Target, the LXG domain of a WXG superfamily protein from Bacillota: MRVKILEHELELANQLSAIEQLFMAIEEKLKDTGYAFTSLTVDGEKIETDYVLYLSQRIGEIKEIEVGVESFRTILAEIMASAEDYLGRARPEVEKLSAEFYQGPTEESWHKFTQLLEGLQWLLEVVTTLESYHPEKQNTPGWSGEFDEKIKQLQEALQNSDHVLLGDLLQYEISPLFSAIDKEIKELMKTEGYANDPN

Starting nanobody, numbered sequentially along the chain: QVQLVESGGGLVQAGGSLRLSCAASGRTFRITLMGWFRQAPGKEREFVAVVRLSDGSTDYAHSVKGRFTISRDNAKNTVYLQMNSLKPEDTAVYYCAVEVGRLLVGVLLYWGQGTQVTVSS

Here is the predicted structure of the unmutated complex.
């Protein structure tokens, strides 16, 4: 099968091992180009999800794959805007949830906490990604590491059903961390480069 | 950054059953799909079954539909393949696979090292 990535063209065998080779080639060919992967067009059909499943069911028949791309700057801007939106909605909810844990959590309190854990893990990936794209990482050391450590503390308190500790962690660790991340994202957006200049 | 540990393979008589398991560890929060593939001697690796983590929906290769069942642990990091009514043609190395979504590079595909399943007649 023929694969088109930007101006590059390469040939892969019609075998399942080619799926891994495809994504390795995408990462390698897009590295330092200022473009990120967004989609595949497989024999004229565009797919944006479930790549392994779609490709594996058709691997023996595929003739051409065209790799869809978008500029890093556009994607990072969208990710940072999404993080800003999340933080704006999540910060007041963290403080409310902290109070709920101090006063005895309800079933709805635990549901909110589960949603918060999912949001924290997503936000950790955002922070880790932004940290990777800053050339001055030594000047912004460890905010992803600090974040990961606070998530671990929260998970341990959950495992022990320690409601007061959960309340304390939310109020005194998570809420200030959200404020710090929000400030840092705003600074990155303001400096126009987000994480990287493609050129 | 995702490690996969497979178990449950072995030798079984035709018509028998086996249950494969695969535990994922590391940075697992962006796993979007978990599934099983197999490679018989002298053949290409083929799709067997998959479960989507978004909604728990499943999909199967035609050759195993009705005989194999994929499921996952409520902890969401372990996938199982219940293999019933096994046939000699099911003999293969079975590979666990996961698709991990990444913010800027699309997806990563991780494979286990494989577990041998041998079905004797």
């Amino acid at each position: 099968m023929r694969v088109k990535i930007l101006e590059h063209e390469l040939e892969l065998a019609n075998q399942l091992s080619a799926i891994e080779q495809l994504f390795m080639a995408i990462e390698e060919k897009l590295k330092d180009t200022g473009y990120a992967f967004t989609s595949l067009t497989v024999d004229g059909e565009k797919i944006e999800t479930d790549y392994v499943l779609y490709l594996s069911q058709r691997i023996g028949e595929i003739k051409e794959i065209e790799v869809g791309v978008e500029s890093f700057r556009t994607i990072l801007a969208e990710i940072m805007a999404s993080a800003e939106d999340y933080l704006g909605r999540a910060r007041p909810e963290v403080e409310k949830l902290s109070a709920e844990f101090y006063q005895g959590p309800t079933e709805e309190s635990w549901h909110k906490f589960t949603q918060l854990l999912e949001g924290l893990q997503w936000l950790l990936e955002v922070v880790t990604t932004l940290e990777s794209y800053h050339p001055e990482k030594q000047n912004t050391p460890g905010w992803s590491g600090e974040f990961d450590e606070k998530i671990k503390q929260l998970q341990e308190a959950l495992q022990n059903s320690d409601h007061v500790l959960l309340g304390d962690l939310l109020q005194y660790e998570i809420s200030p961390l959200f404020s710090a991340i929000d400030k840092e994202i705003k600074e990155l957006m303001k400096t126009e480069g987000y994480a990287n200049d493609p050129n | 950054q995702v490690q996969l540990v497979e178990s449950g393979g072995g030798l079984v008589q035709a018509g028998g059953s086996l249950r494969l398991s695969c535990a994922a560890s590391g940075r697992t929060f962006r796993i979007t799909l978990m599934g099983w593939f197999r490679q018989a001697p002298g053949k290409e690796r083929e799709f067997v079954a998959v479960v989507r983590l978004s909604d728990g929906s499943t999909d199967y290769a035609h050759s195993v539909k009705g005989r194999f069942t994929i499921s996952r642990d409520n902890a969401k990091n372990t996938v199982y393949l219940q293999m019933n009514s096994l046939k000699p043609e099911d003999t293969a190395v079975y590979y666990c696979a996961v698709e991990v979504g990444r913010l800027l590079v699309g997806v990563l595909l991780y494979w286990g090292q494989g577990t041998q399943v041998t079905v004797s007649s």

The site was largely helical. The nanobody's CDR3 reached hydrophobic target residues including Phe23, Ile75, Ile79 and Val126, while CDR1 met the target's Gln121 and Glu125. The CDRs and framework together covered the target's stretch from Asp50 to Gln57. All structures and binding effects described here were computed and have not been tested experimentally.

## Trial 1: All three CDRs

With Arg30→Ser, Arg52→Lys and Glu99→Ala, the nanobody was expected to bind about as well as before. In a shifted pose, Lys52 preserved the salt bridge to target Asp50, but Ser30 lost the one to target Glu125. Ala99 removed a negative charge near Asp50 at the cost of hydrogen bonds to the target backbone, so gains and losses may have cancelled. The starting sequence remained the working design.

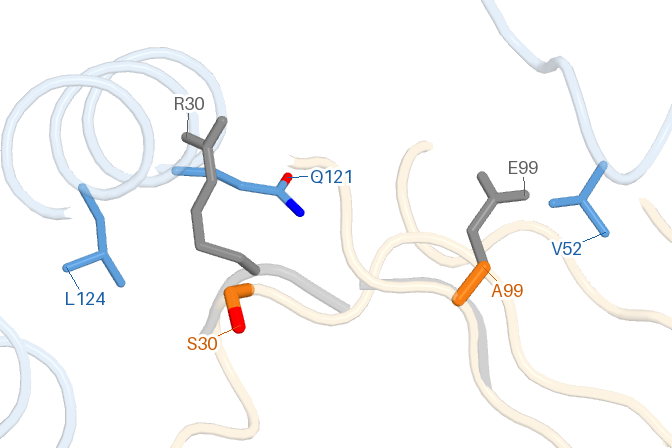
Glu99→Ala and Arg30→Ser near target Val52, Gln121 and Leu124, with the old binder laid onto the new pose (old side chains gray, new orange, target blue). Dashes in these pictures mark polar contacts in a single prediction; the text follows the consensus of the predictions, so the two can differ.

## Trial 2: CDR3

Glu99→Ser, Leu103→Phe and Val105→Pro gave what was expected to be a weaker binder, and were dropped. Leu103 had nestled against target Ile79, Glu125 and Val126, where an aromatic ring may fit poorly. The variant could not be placed reliably, leaving the cause uncertain.

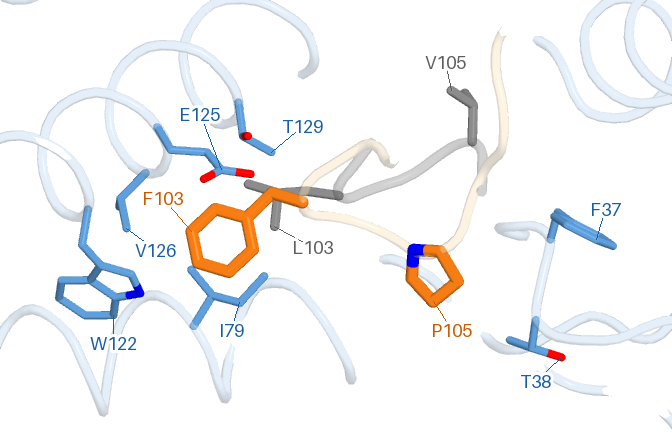
Leu103→Phe and Val105→Pro with target Phe37, Ile79 and Val126.

## Trial 3: CDR2 and CDR3

A weaker binder was expected from Val50→Met, Glu99→Val, Leu103→Glu and Gly106→Met, which were not kept. No dependable pose emerged. Glu103 would bring a negative charge to a hydrophobic patch beside target Glu125, a plausible but unisolated penalty.

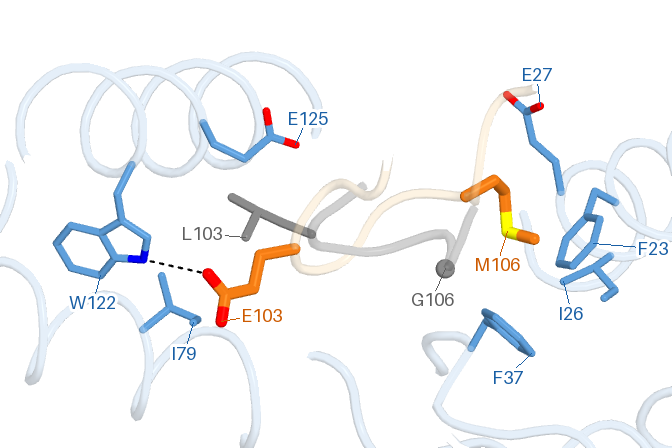
Leu103→Glu and Gly106→Met with target Phe23, Phe37, Ile79 and Glu125.

## Trial 4: CDR1 and CDR2

The variant carrying Leu33→Ile and Arg52→Ile was expected to be a weaker binder and was set aside. Both original residues had contacted target Asp50, and isoleucine cannot reproduce arginine's salt bridge. That loss may have mattered, although the variant's placement was uncertain.

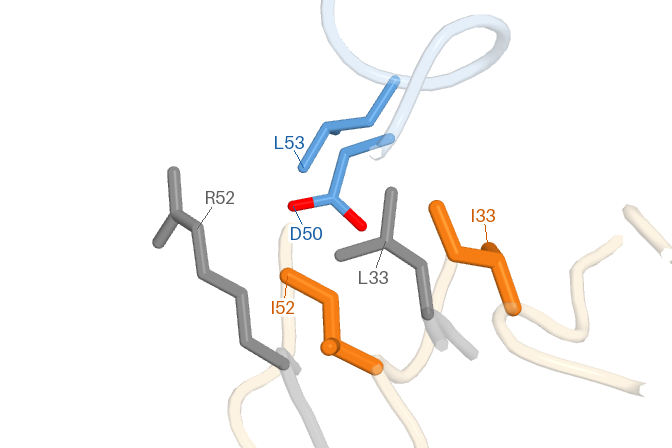
Arg52→Ile and Leu33→Ile with target Asp50 and Leu53.

## Trial 5: CDR2 and CDR3

Arg52→Ser, Glu99→Gln, Leu104→Ile and Gly106→His were expected to make a weaker binder, so the working design stood. The charge pairing with target Asp50 was again removed, and histidine added bulk near target Phe37. Without a trustworthy pose, these effects could not be separated.

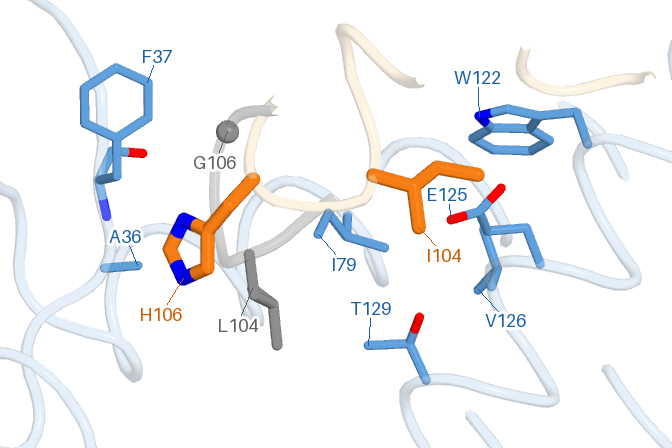
Leu104→Ile and Gly106→His laid onto the earlier design's pose, with target Ala36, Phe37, Ile79 and Thr129.

## Trial 6: CDR3

Leu104→Gly with Val105→Thr was expected to yield a stronger binder, and both were carried forward. Gly104 gave up leucine's hydrophobic contacts with target Phe72, Ile75, Thr129 and Tyr133. However, Thr105 settled against target Ala36 and Ile75, and the binder's Gly106 formed a backbone-to-backbone hydrogen bond with target Phe37. A smaller, more flexible residue at 104 may have let the loop approach this strand.

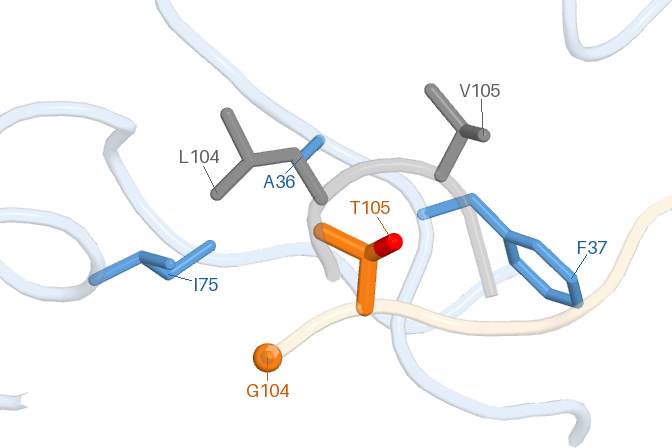
Leu104→Gly and Val105→Thr near target Ala36, Phe37 and Ile75, with the old binder laid onto the new pose.

## Trial 7: CDR1

The single substitution Leu33→Asn was expected to give a stronger binder and joined the working design. Leucine had merely rested against target Asp50, whereas asparagine kept that contact and added a hydrogen bond. A similarly sized amide probably suited this acidic neighbor better than a hydrocarbon.

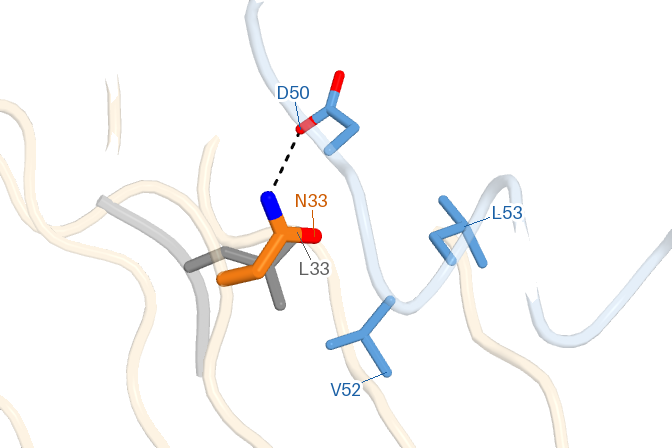
Leu33→Asn with target Asp50, Val52 and Leu53.

## Trial 8: All three CDRs

After Thr32→Ala, Asn33→Gln, Arg52→Lys and Arg102→Glu, a far weaker binder was expected, and none was retained. The complex could not be modeled with confidence. The longer Gln33 may have disturbed the hydrogen bond to target Asp50, while Glu102 reversed a charge near target Glu125.

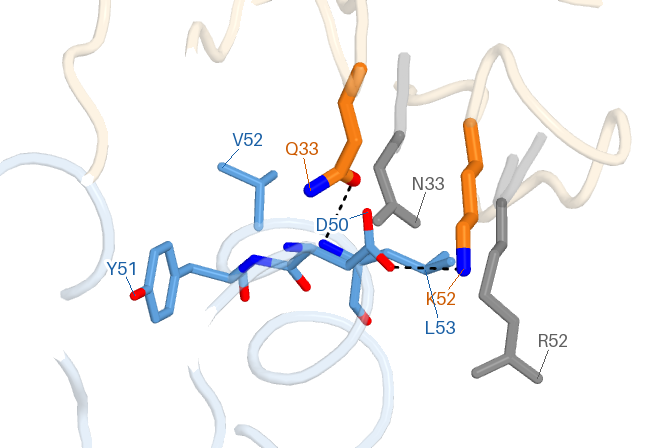
Asn33→Gln and Arg52→Lys with target Asp50, Tyr51, Val52 and Leu53.

## Trial 9: CDR3

Leu103→Ile and Gly106→Pro were expected to produce a far weaker binder and were not adopted. Ile103 kept most of leucine's contacts, though not target Trp122, and Pro106 lay against target Ile26, Glu27 and Phe37. The pose shifted, and the binder's Asn33 lost its close fit against target Asp50. These contacts did not explain so large a decline.

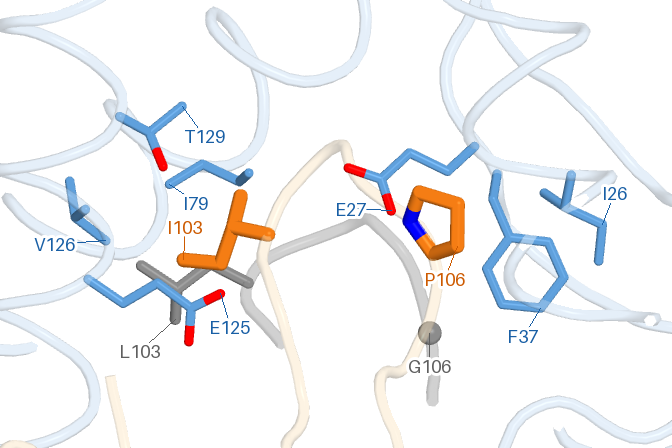
Leu103→Ile and Gly106→Pro with target Ile26, Glu27, Phe37, Ile79 and Val126.

## Trial 10: All three CDRs

Combining Arg27→Thr, Asn33→Arg, Asp59→Phe and Val107→Asn left what was expected to be a far weaker binder, and the working design was unchanged. The first three original residues had hydrogen-bonded to target Thr128, Asp50 and Ser56, respectively, and Val107 had leaned on target Thr49 and Tyr51. Any of these interactions could have suffered, but no reliable pose showed which.

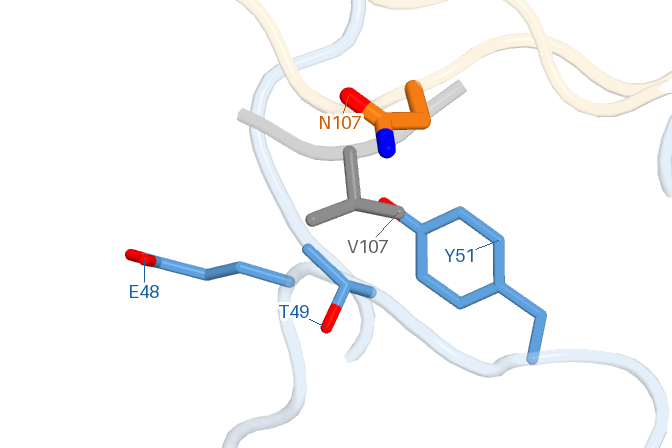
Val107→Asn with target Glu48, Thr49 and Tyr51.

## Trial 11: CDR1

With Phe29→Ser and Arg30→Leu, the variant was expected to be a weaker binder and was not kept. Ser29 traded contact with target Glu125 for hydrogen bonds to target Asp148. Leu30 reached target Leu124, Glu125 and Thr128, where arginine had held no stable contact. Losses elsewhere, including the fit of Asn33 against target Asp50, may have outweighed these gains.

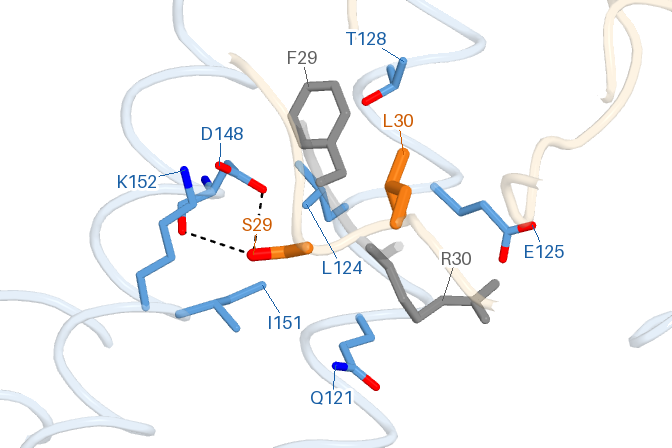
Phe29→Ser and Arg30→Leu near target Leu124, Thr128, Asp148 and Ile151, with the old binder laid onto the new pose.

## Trial 12: CDR3

Val107→Pro alone was expected to make the nanobody a weaker binder, so valine stayed. Proline kept the contact with target Tyr51 and exchanged target Thr49 for Phe23. The pose moved, and framework Phe37 left target Ile19 and Glu20 for Ser56. The ring may have constrained this version of the loop unfavorably.

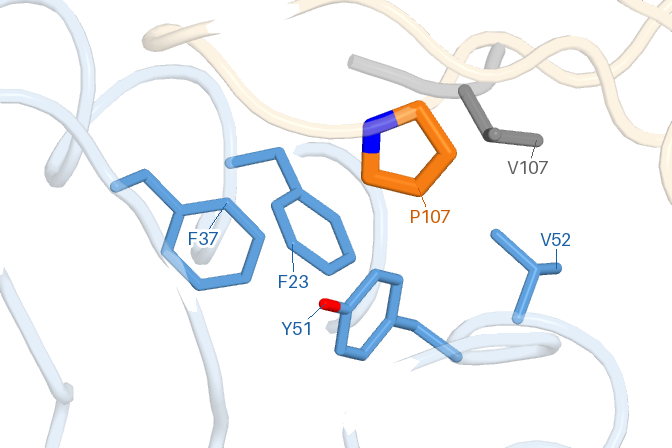
Val107→Pro near target Phe23, Phe37 and Tyr51, with the old binder laid onto the new pose.

## Trial 13: CDR3

Together, Gly101→Pro, Leu103→Ile, Gly106→Pro and Val107→Pro were expected to give a stronger binder, which became the working design. In a shifted pose, Ile103 contacted target Ile79, Glu125, Val126 and Thr129. Pro106 lay against target Phe23, Ile26, Glu27 and Phe37, and Pro107 against Phe23 and Tyr51.

Three of these substitutions had appeared in the weaker variants of trials 9 and 12. The fourth introduced Pro101, which, like the glycine before it, made no lasting target contact. The prolines may jointly have stabilized a complementary loop shape, but no single substitution could be credited.

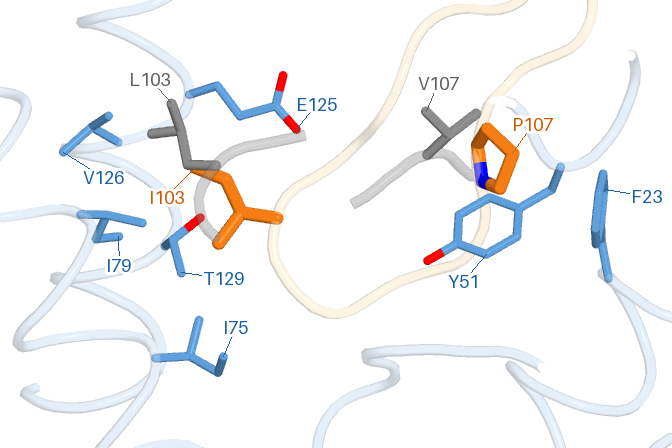
Leu103→Ile and Val107→Pro with target Phe23, Tyr51, Ile79, Val126 and Thr129.

## Trial 14: CDR1

A stronger binder was expected from Phe29→Ser, Arg30→Tyr and Thr32→Leu, and all were carried forward. Neither Phe29 nor Arg30 had been steadily engaging the target. Ser29 now hydrogen-bonded to target Asp148 and, through its backbone, Gln121. Tyr30 lay against target Leu124, Thr128 and Asp148, with a hydrogen bond to Thr128. Leu32 replaced threonine's hydrogen bond to target Asp50 with simple packing.

Ser29 had made similar contacts in trial 11, so its value seemed to depend on its neighbors or on the remodeled CDR3.

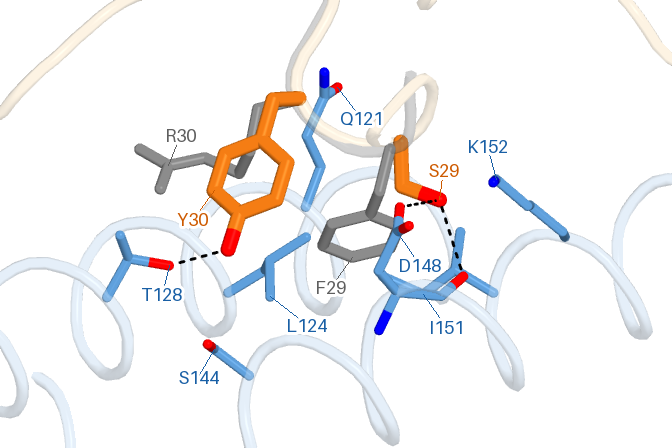
Phe29→Ser and Arg30→Tyr near target Gln121, Leu124, Thr128 and Asp148, with the old binder laid onto the new pose.

## Trial 15: CDR3

Pro101→Gly, Ile103→Leu, Gly104→Ile and Pro107→Val were expected to leave a far weaker binder and were rejected. They undid most of trial 13 and put a branched side chain at position 104, where glycine had been pairing its backbone with target Phe37. The loop's shape may have been disrupted, though no credible pose was available to show this.

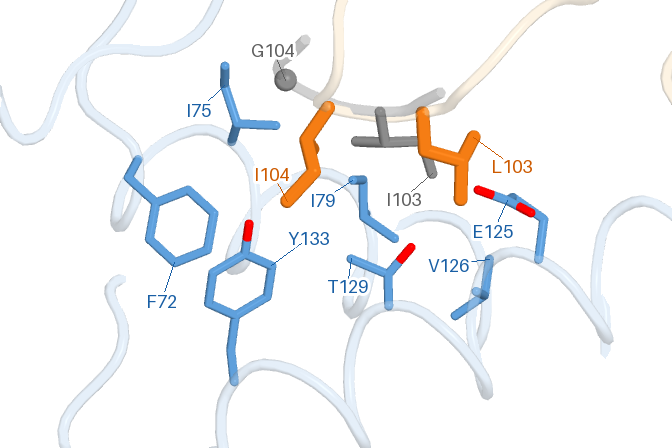
Ile103→Leu and Gly104→Ile with target Phe72, Ile75, Ile79, Val126 and Tyr133.

## Final design

The best design came from trial 14 and combined the substitutions of trials 6, 7, 13 and 14. It was expected to be a far stronger binder than the starting nanobody, and its interface was predicted with confidence.

Final sequence: QVQLVESGGGLVQAGGSLRLSCAASGRTSYILNMGWFRQAPGKEREFVAVVRLSDGSTDYAHSVKGRFTISRDNAKNTVYLQMNSLKPEDTAVYYCAVEVPRIGTPPLLYWGQGTQVTVSS

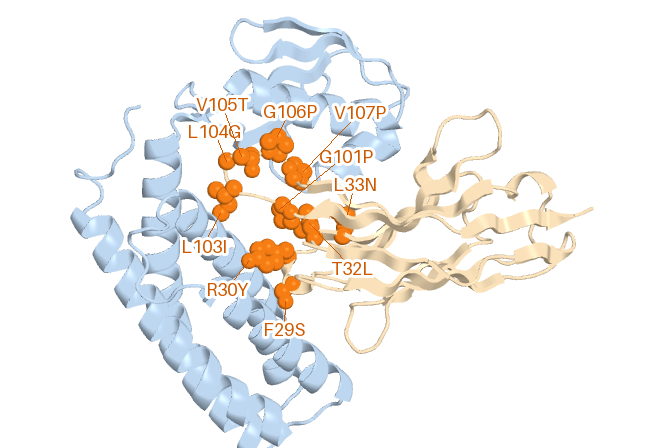
The final complex, with the target in pale blue, the binder in pale orange and side chains that differ from the start as orange spheres.

## What the target favors

The predictions favored a compact, largely nonpolar CDR3. Binder position 103 suited an aliphatic side chain against target Ile79 and Val126, and Gly104, introduced with Thr105, paired its backbone with target Phe37. Prolines at 106 and 107 covered target Phe23 and its neighbors, but were favored only in combination with Pro101 and Ile103.

Around target Asp50, the predictions favored a short amide at binder position 33 and a positive charge at 52. The binder's Glu99 hydrogen-bonded to the target backbone from Tyr51 to Leu53 despite the nearby like charge. In CDR1, a small hydroxyl at 29 and a hydrogen-bonding aromatic at 30, alongside Leu32, suited the surface around target Thr128 and Asp148. Framework Phe37 and Arg45 added contact with target Leu16.

The predictions argued against installing only part of the proline set. Less certainly, because these changes came in groups, they also disfavored aromatic or acidic residues at binder position 103, isoleucine at 104, longer side chains at 33 and loss of the charge at 52.